# A nanobody against glucose-6-phosphate isomerase, edit by edit

The target is a glucose-6-phosphate isomerase from Eubacteriales, and the sequence used may be just one domain of it.

Target sequence: MRIVFDDIKESLAPNFKGGEKSFASRAYSDGKNKMMKGRLVPGASIGLHRHEGNCEMIYVLEGSGKMLYDGGEERLSAGDFHYCPEGHEHSFINDGDRDLVFIAVVPAQ

Starting nanobody: QVQLQESGGGLVQAGGSLRLSCAASGTTLSKNVNGWYRQAPGKERELVAGIFSDGITVYADSVKGRFTISRDNAKNTVYLQMNSLKPEDTAVYYCAVYIKLGSRPYDSKKYWGQGTQVTVSS

Modelled complex:
């Protein structure tokens, strides 16, 4: 099936997972997988969380940011891929001056 | 040799406060991510607060607004101020530093302190 994120209304989640500002997303979920195009404005973040019963895969389309992953720092920019396996924890932070835009998939495990 | 020494744990009533300290030697805390982890009986160790080299902080949702991580670079020490404590916060608290060991992706090591017990009575 084809998913056109531009046909999905963007939803704003303030302080998502305890993060800063809001997480904007366009998402499709079939109950097993969540697929989304996400956006963090400068200074916004997805708060620190652990994946239980799922994992997360993130591909950065535009901008850059930092990831706290299992207590370590990773820098992500356009073209980079981040994988958070089940049982691991991360937080995604836009510390830049442009929108951070990415694709994320959250499959059940 | 990297060494981390936690202090400041103890027994406290619900609603009370504690301040944990972690003094480091053999590494410069301000150049690395520092974290406070906790482990409750029968549970996995979890990160509750982290601080980046640039001073940006992150918190677990369960402690945000109650706990504050900070670092004194001159003393090479990281702190956790814990306010409005709940029985659910009862755990051994560990200081950690995350150090890259080489140029390979994800090639890194976490160094742990010995832990300090925090017990919150109802």
């Amino acid at each position: 099936m084809r998913i056109v994120f531009d046909d999905i209304k963007e939803s704003l989640a303030p302080n998502f997972k305890g993060g800063e500002k809001s997480f904007a997303s366009r998402a499709y979920s079939d109950g097993k997988n969540k697929m989304m195009k996400g956006r963090l404005v400068p200074g916004a973040s997805i708060g620190l969380h652990r994946h239980e019963g799922n994992c997360e895969m993130i591909y950065v389309l535009e901008g850059s940011g930092k990831m706290l992953y299992d207590g370590g720092e990773e820098r992500l920019s356009a073209g980079d891929f981040h994988y958070c396996p089940e049982g691991h924890e991360h937080s995604f932070i836009n510390d830049g001056d442009r929108d951070l835009v990415f694709i994320a998939v959250v499959p059940a495990q | 040799q990297v060494q981390l020494q936690e202090s400041g744990g103890g027994l406290v009533q619900a609603g009370g406060s504690l301040r944990l300290s972690c003094a480091a030697s053999g590494t410069t805390l301000s150049k690395n991510v520092n974290g406070w982890y906790r482990q409750a009986p029968g549970k996995e160790r979890e990160l509750v607060a982290g601080i980046f080299s640039d001073g940006i902080t992150v918190y677990a949702d369960s402690v945000k607004g109650r706990f504050t991580i900070s670092r004194d670079n001159a003393k090479n020490t990281v702190y956790l101020q814990m306010n409005s404590l709940k029985p659910e916060d009862t755990a051994v608290y560990y200081c950690a530093v995350y150090i890259k060991l080489g140029s390979r992706p994800y090639d890194s090591k976490k160094y742990w302190g010995q832990g300090t017990q925090v017990t919150v009575s109802s």

Numbering runs sequentially along each chain and follows no antibody scheme. Every structure and outcome here is computed, and none is measured in an experiment.

The site combines a hydrophobic patch (target Leu48, Leu68 and Ile93) with charged residues and glycine-containing loops. In the starting binder, Phe52 of CDR2 rests against target Lys66, Leu68, Glu73 and Ile93, while nearby Asp54 forms a salt bridge with that lysine. The binder's framework meets both target leucines and the loop from Lys17 to Glu20, and CDR3 reaches target Asp70 to Gly72.

Each variant is an edit to the reference, meaning the best binder so far.

## 1. Phenylalanine 52 to aspartate

What phenylalanine 52 to aspartate produces is far weaker predicted binding. The original ring lies against target Leu68, Ile93, Lys66 and Glu73, whereas the variant cannot be placed reliably. A short, charged side chain probably gives up hydrophobic contact and may also repel target Glu73.

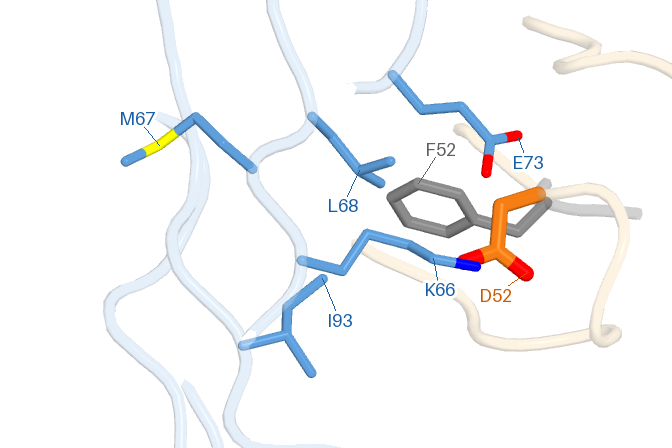
Phenylalanine 52 to aspartate, with the old side chain gray, the new one orange, and target Lys66, Leu68, Glu73 and Ile93 blue. Throughout, dashed lines are the polar contacts of just the one model drawn; the text follows the consensus of the predictions, so the two can differ.

## 2. Phenylalanine 52 to tryptophan

With phenylalanine 52 changed to tryptophan, the binder is predicted to bind far more weakly than the reference. No dependable complex emerges. Tryptophan is still aromatic, so the likely difficulty is fitting its double ring where phenylalanine meets target Leu68 and Ile93.

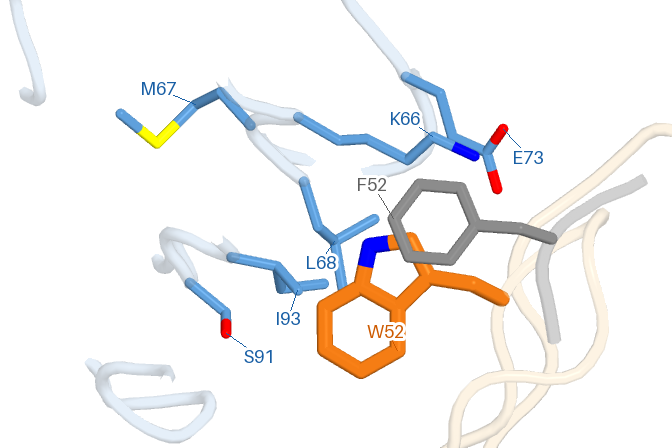
Phenylalanine 52 to tryptophan, near target Lys66, Leu68, Glu73, Ser91 and Ile93.

## 3. Phenylalanine 52 to histidine

Phenylalanine 52 to histidine is expected to lower affinity sharply, and the binder's placement becomes uncertain. Excess size cannot be the cause here. Imidazole is flat but polar, and plausibly makes a poor partner for target Leu68 and Ile93.

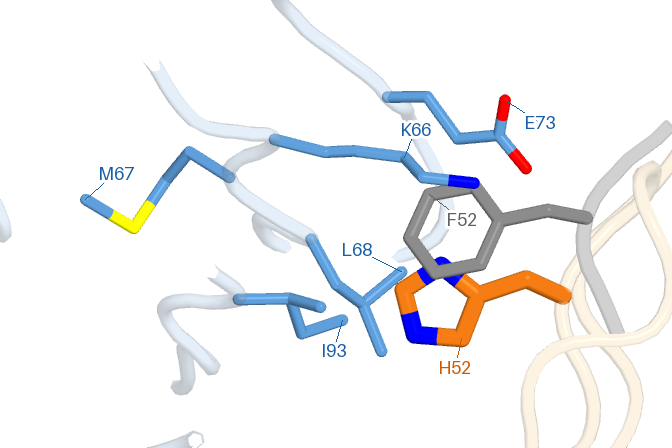
Phenylalanine 52 to histidine, among target Lys66, Leu68, Glu73 and Ile93.

## 4. Phenylalanine 52 to arginine

Against the reference, phenylalanine 52 to arginine comes out far worse in predicted binding. Arginine could in principle pair with target Glu73, but no credible arrangement appears. Putting a long, charged side chain on the phenyl ring's hydrophobic seat probably costs too much.

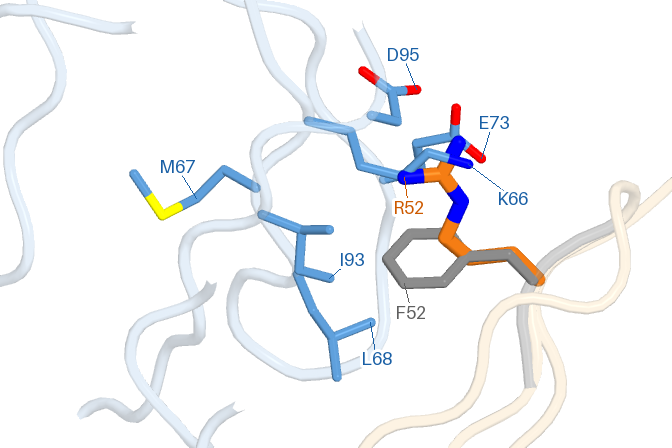
Phenylalanine 52 to arginine, overlaid on the earlier design's pose, with target Lys66, Leu68, Glu73, Ile93 and Asp95.

## 5. Serine 53 to aspartate

With serine 53 changed to aspartate, predicted binding holds about steady. This CDR2 serine only grazes target Glu73, and aspartate brings a like charge close to it. Any repulsion seems tolerable, perhaps because water screens it at the interface's edge. The starting design remains the reference.

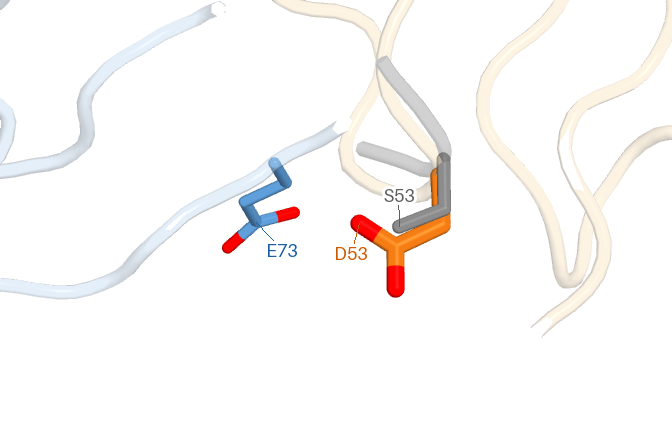
Serine 53 to aspartate, beside target Glu73.

## 6. Tyrosine 106 to asparagine

What tyrosine 106 to asparagine produces is tighter predicted binding. Neither residue at this CDR3 position touches the target consistently, and elsewhere binder Val58 loses contact with target Ile93. The contacts do not explain the gain. This variant becomes the reference.

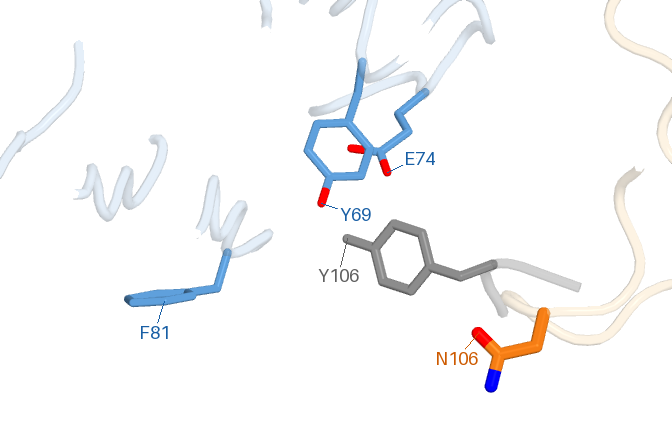
Tyrosine 106 to asparagine, with target Tyr69, Glu74 and Phe81.

## 7. Valine 58 to isoleucine

The variant carrying valine 58 to isoleucine is predicted to bind more weakly than the reference. In CDR2, valine leans on target Leu48 and Leu68, while isoleucine meets Leu68 and Ile93. The extra bulk may hinder a close approach to this patch, and the edit is dropped.

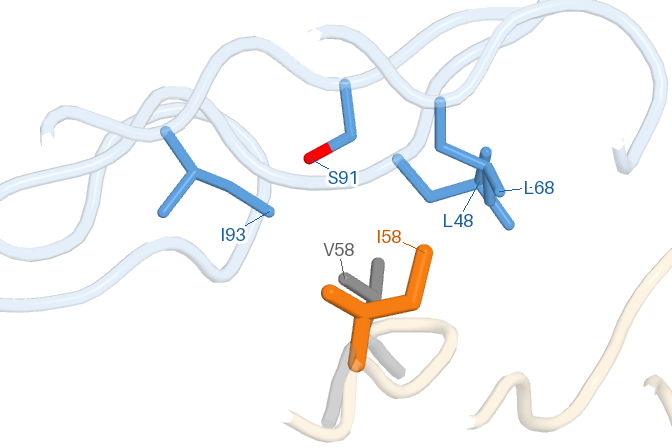
Valine 58 to isoleucine, facing target Leu48, Leu68, Ser91 and Ile93.

## 8. Phenylalanine 52 to tyrosine

Phenylalanine 52 to tyrosine is expected to lower affinity greatly. Adding just a hydroxyl leaves the binder without a well-defined position on the target. The space bounded by target Lys66, Leu68, Glu73 and Ile93 apparently resists the added length, the added polarity, or both.

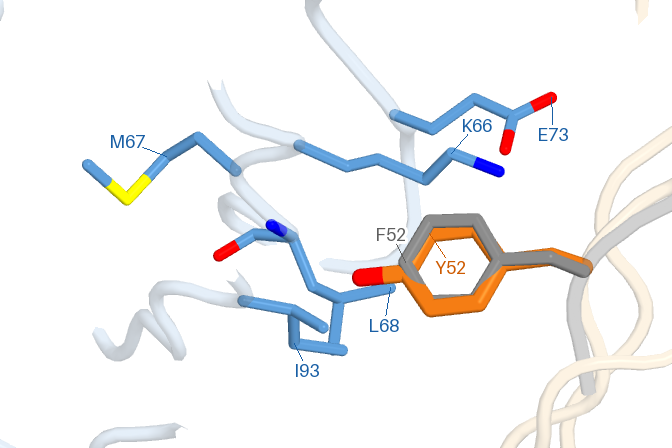
Phenylalanine 52 to tyrosine, among target Lys66, Leu68, Glu73 and Ile93.

## 9. Valine 33 to asparagine

Compared with the reference, valine 33 to asparagine is far worse in computed binding. This CDR1 valine sits against target Gly72 and Glu73, and with asparagine the complex is no longer convincingly modelled. Glycine leaves its backbone exposed, which may suit a compact nonpolar neighbor better than an amide needing hydrogen bonds.

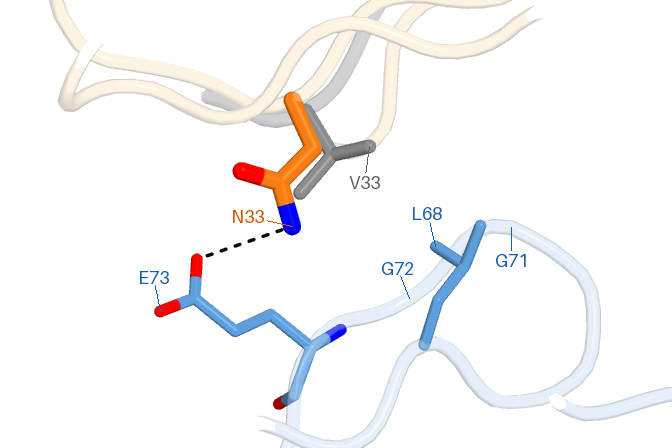
Valine 33 to asparagine, near target Leu68, Gly71, Gly72 and Glu73.

## 10. Valine 58 to alanine

With valine 58 changed to alanine, predicted binding improves over the reference. Valine presses against target Leu48 and Leu68, whereas alanine merely brushes Leu68, Ser91 and Ile93. However, neighboring binder Tyr59 gains a backbone-to-backbone hydrogen bond with target Leu48. The smaller side chain probably lets the main chains approach, which seems worth more than the lost packing. Ala58 joins Asn106 in the reference.

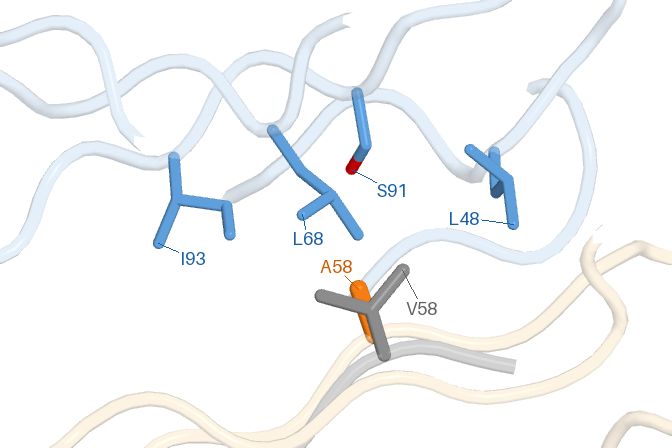
Valine 58 to alanine, facing target Leu48, Leu68, Ser91 and Ile93.

## 11. Tyrosine 98 to histidine

What tyrosine 98 to histidine produces is tighter modelled binding. Both rings at this CDR3 position lie against target Gly71 and Gly72. The gains appear elsewhere: binder Val33 now reaches target Gly71, and binder Leu47 makes a backbone hydrogen bond to target Glu89. A smaller residue may let the whole binder settle more closely. His98 is carried forward.

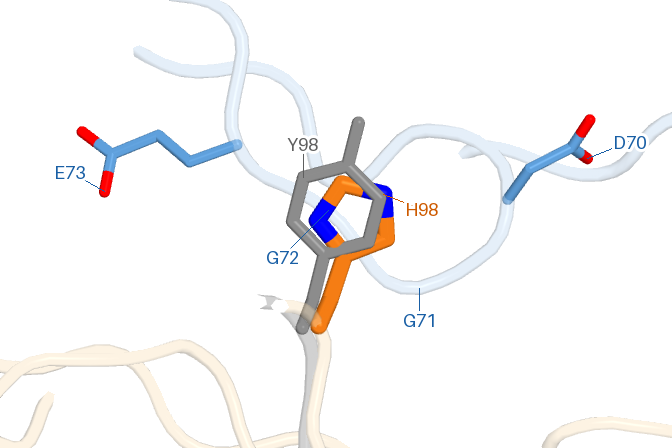
Tyrosine 98 to histidine, beside target Asp70, Gly71, Gly72 and Glu73.

## 12. Alanine 58 to valine

With alanine 58 returned to valine, the binder is predicted to bind far more weakly than the reference. Valine recovers its contacts with target Leu48 and Leu68, but binder Tyr59 loses its backbone bond to Leu48. This supports the inference that bulk here obstructs main-chain pairing. Alanine stays.

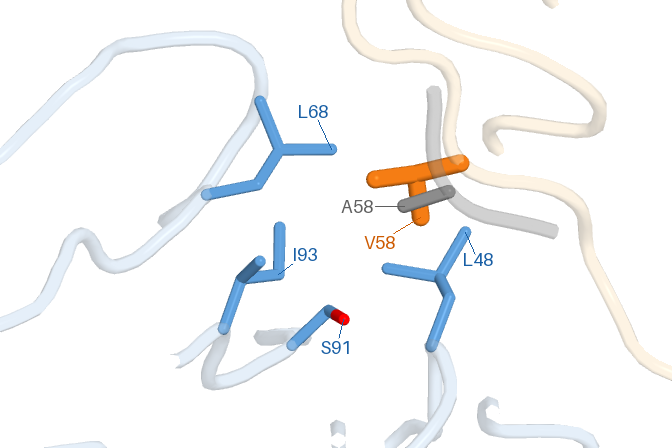
Alanine 58 to valine, facing target Leu48, Leu68, Ser91 and Ile93.

## 13. Asparagine 106 to serine

Asparagine 106 to serine is expected to leave affinity essentially intact. Neither small polar residue makes lasting contact with the target, so the interface has little apparent way to distinguish them. The reference keeps asparagine.

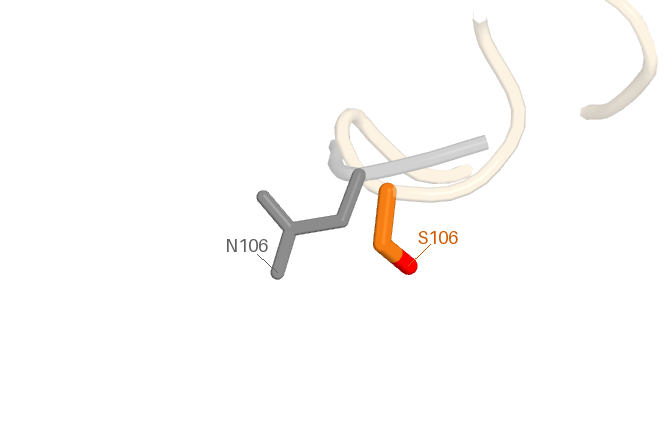
Asparagine 106 to serine, with no target residue near enough to draw.

## 14. Phenylalanine 52 to leucine

Set against the reference, phenylalanine 52 to leucine is roughly equivalent in predicted binding. Leucine keeps contact with target Lys66, Leu68 and Glu73 but not Ile93. Binder Ser53 gains hydrogen bonds to target Glu73, and binder Ile56 meets target Asp95. Meanwhile, binder Leu47 loses its contact with target Leu68 and its bond to Glu89.

An aromatic ring thus seems dispensable if the replacement is hydrophobic and fits, although these rearrangements may help compensate. The reference keeps phenylalanine.

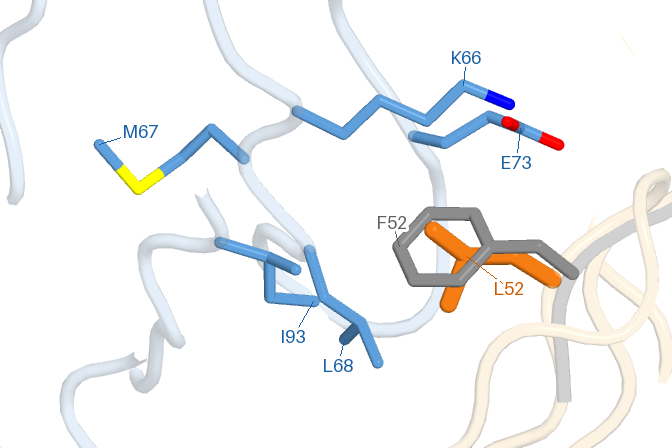
Phenylalanine 52 to leucine, among target Lys66, Leu68, Glu73 and Ile93.

## 15. Lysine 100 to arginine

With lysine 100 changed to arginine, computed binding stays about level. The edit preserves the positive charge at a CDR3 position that has no persistent target contact before or after. It is not retained.

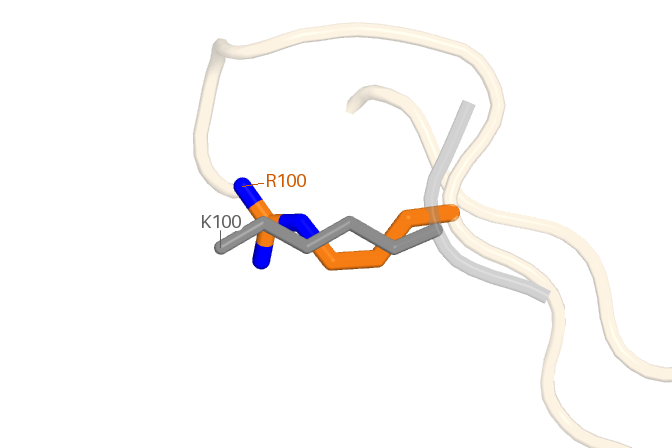
Lysine 100 to arginine, with no target residue close enough to show.

## 16. Histidine 98 to threonine

What histidine 98 to threonine produces is largely unaltered predicted binding. Threonine keeps the contacts with target Gly71 and Gly72 and adds a hydrogen bond to the Gly71 backbone, without a clear net benefit. Both residues are smaller than tyrosine, suggesting that size matters more here than having a ring. Histidine stays.

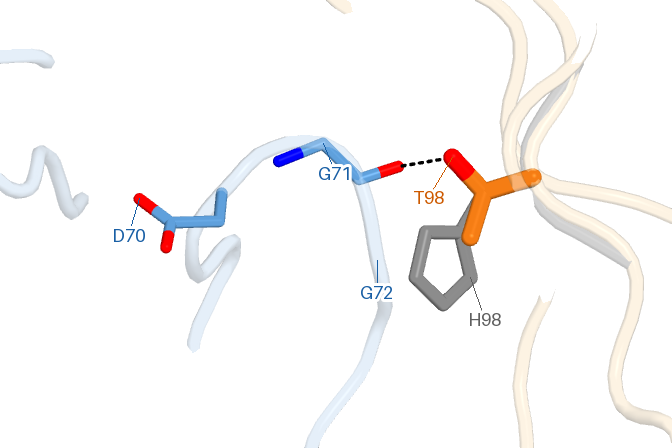
Histidine 98 to threonine, beside target Asp70, Gly71 and Gly72.

## 17. Tyrosine 59 to phenylalanine

The variant carrying tyrosine 59 to phenylalanine is predicted to bind about as strongly as the reference. This CDR2 position bonds to target Leu48 through its backbone, so the interaction survives removal of the side-chain hydroxyl. The reference is unchanged.

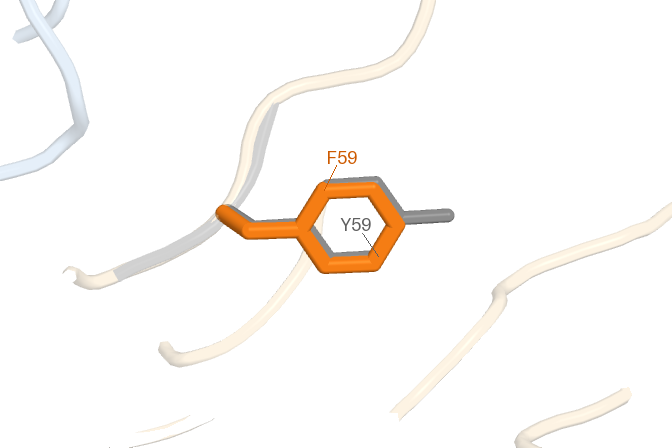
Tyrosine 59 to phenylalanine, with no target residue near enough to be drawn.

## 18. Phenylalanine 52 to tryptophan

Phenylalanine 52 to tryptophan, now in a binder carrying Ala58, His98 and Asn106, is again expected to lower affinity sharply. The phenyl ring's contacts give way to an uncertain complex, as in variant 2. The retained edits have apparently made no room for a larger ring.

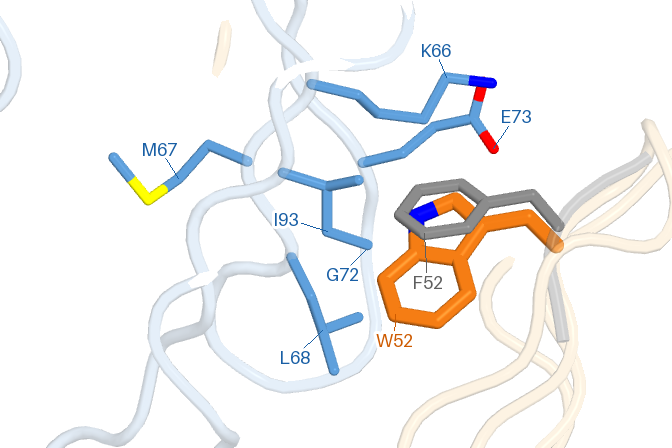
Phenylalanine 52 to tryptophan, near target Lys66, Leu68, Gly72, Glu73 and Ile93.

## 19. Alanine 58 to glycine

With alanine 58 changed to glycine, predicted binding deteriorates severely, and the binder has no trustworthy placement. Alanine touches target Leu68, Ser91 and Ile93 only lightly, so lost contact may be just part of the cause. Glycine may also loosen the backbone that binder Tyr59 presents to target Leu48. Alanine is kept.

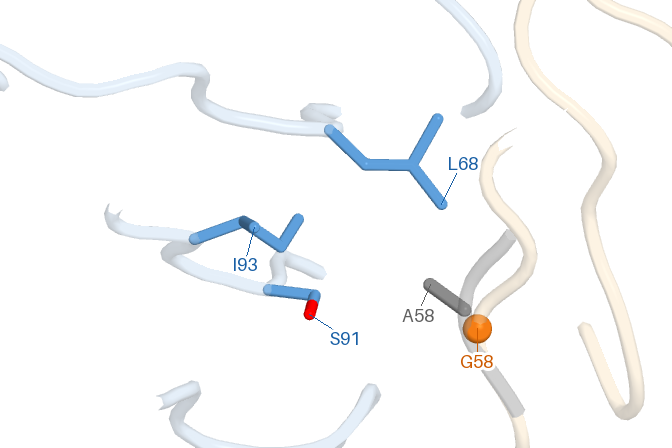
Alanine 58 to glycine, facing target Leu68, Ser91 and Ile93.

## The best design

Variant 11 is the best overall, combining tyrosine 106 to asparagine, valine 58 to alanine and tyrosine 98 to histidine. Its predicted binding is far better than the starting design's, and its interface is modelled with confidence.

Final sequence: QVQLQESGGGLVQAGGSLRLSCAASGTTLSKNVNGWYRQAPGKERELVAGIFSDGITAYADSVKGRFTISRDNAKNTVYLQMNSLKPEDTAVYYCAVHIKLGSRPNDSKKYWGQGTQVTVSS

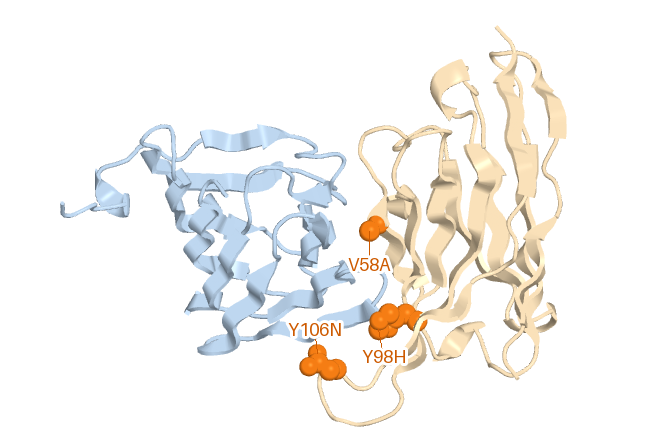
The whole final complex, with the target pale blue, the binder pale orange, and side chains that differ from the start as orange spheres.

## What this target wants from a binder

The predictions favor a hydrophobic side chain of limited size at binder position 52, against target Lys66, Leu68 and Glu73. Phenylalanine and leucine serve about equally. At position 33, facing target Gly71 to Glu73, they strongly prefer valine to asparagine, the only alternative tried.

They also favor a close approach. Alanine at binder position 58 appears small enough to let residue 59 pair with the backbone of target Leu48, without glycine's flexibility. Position 59 itself accepts tyrosine or phenylalanine. At position 98, histidine does better than tyrosine against the target's glycines, and threonine roughly matches histidine.

Other modelled contacts complete the final interface, though no edit tests their importance directly. Binder Glu44, Asp54 and Lys64 form salt bridges with target Arg50, Lys66 and Glu20, respectively. Binder Leu47 and Ile56 cover parts of the hydrophobic patch, and binder Lys110 bonds to the backbone of target Asp70. Binder positions 53 and 100 tolerate the edits tried, while 106 favors asparagine or serine for reasons the contacts do not reveal.

The choices to avoid, according to these predictions, are charged, polar or oversized residues at binder position 52, asparagine at 33, and either glycine or the bulkier valine and isoleucine at 58.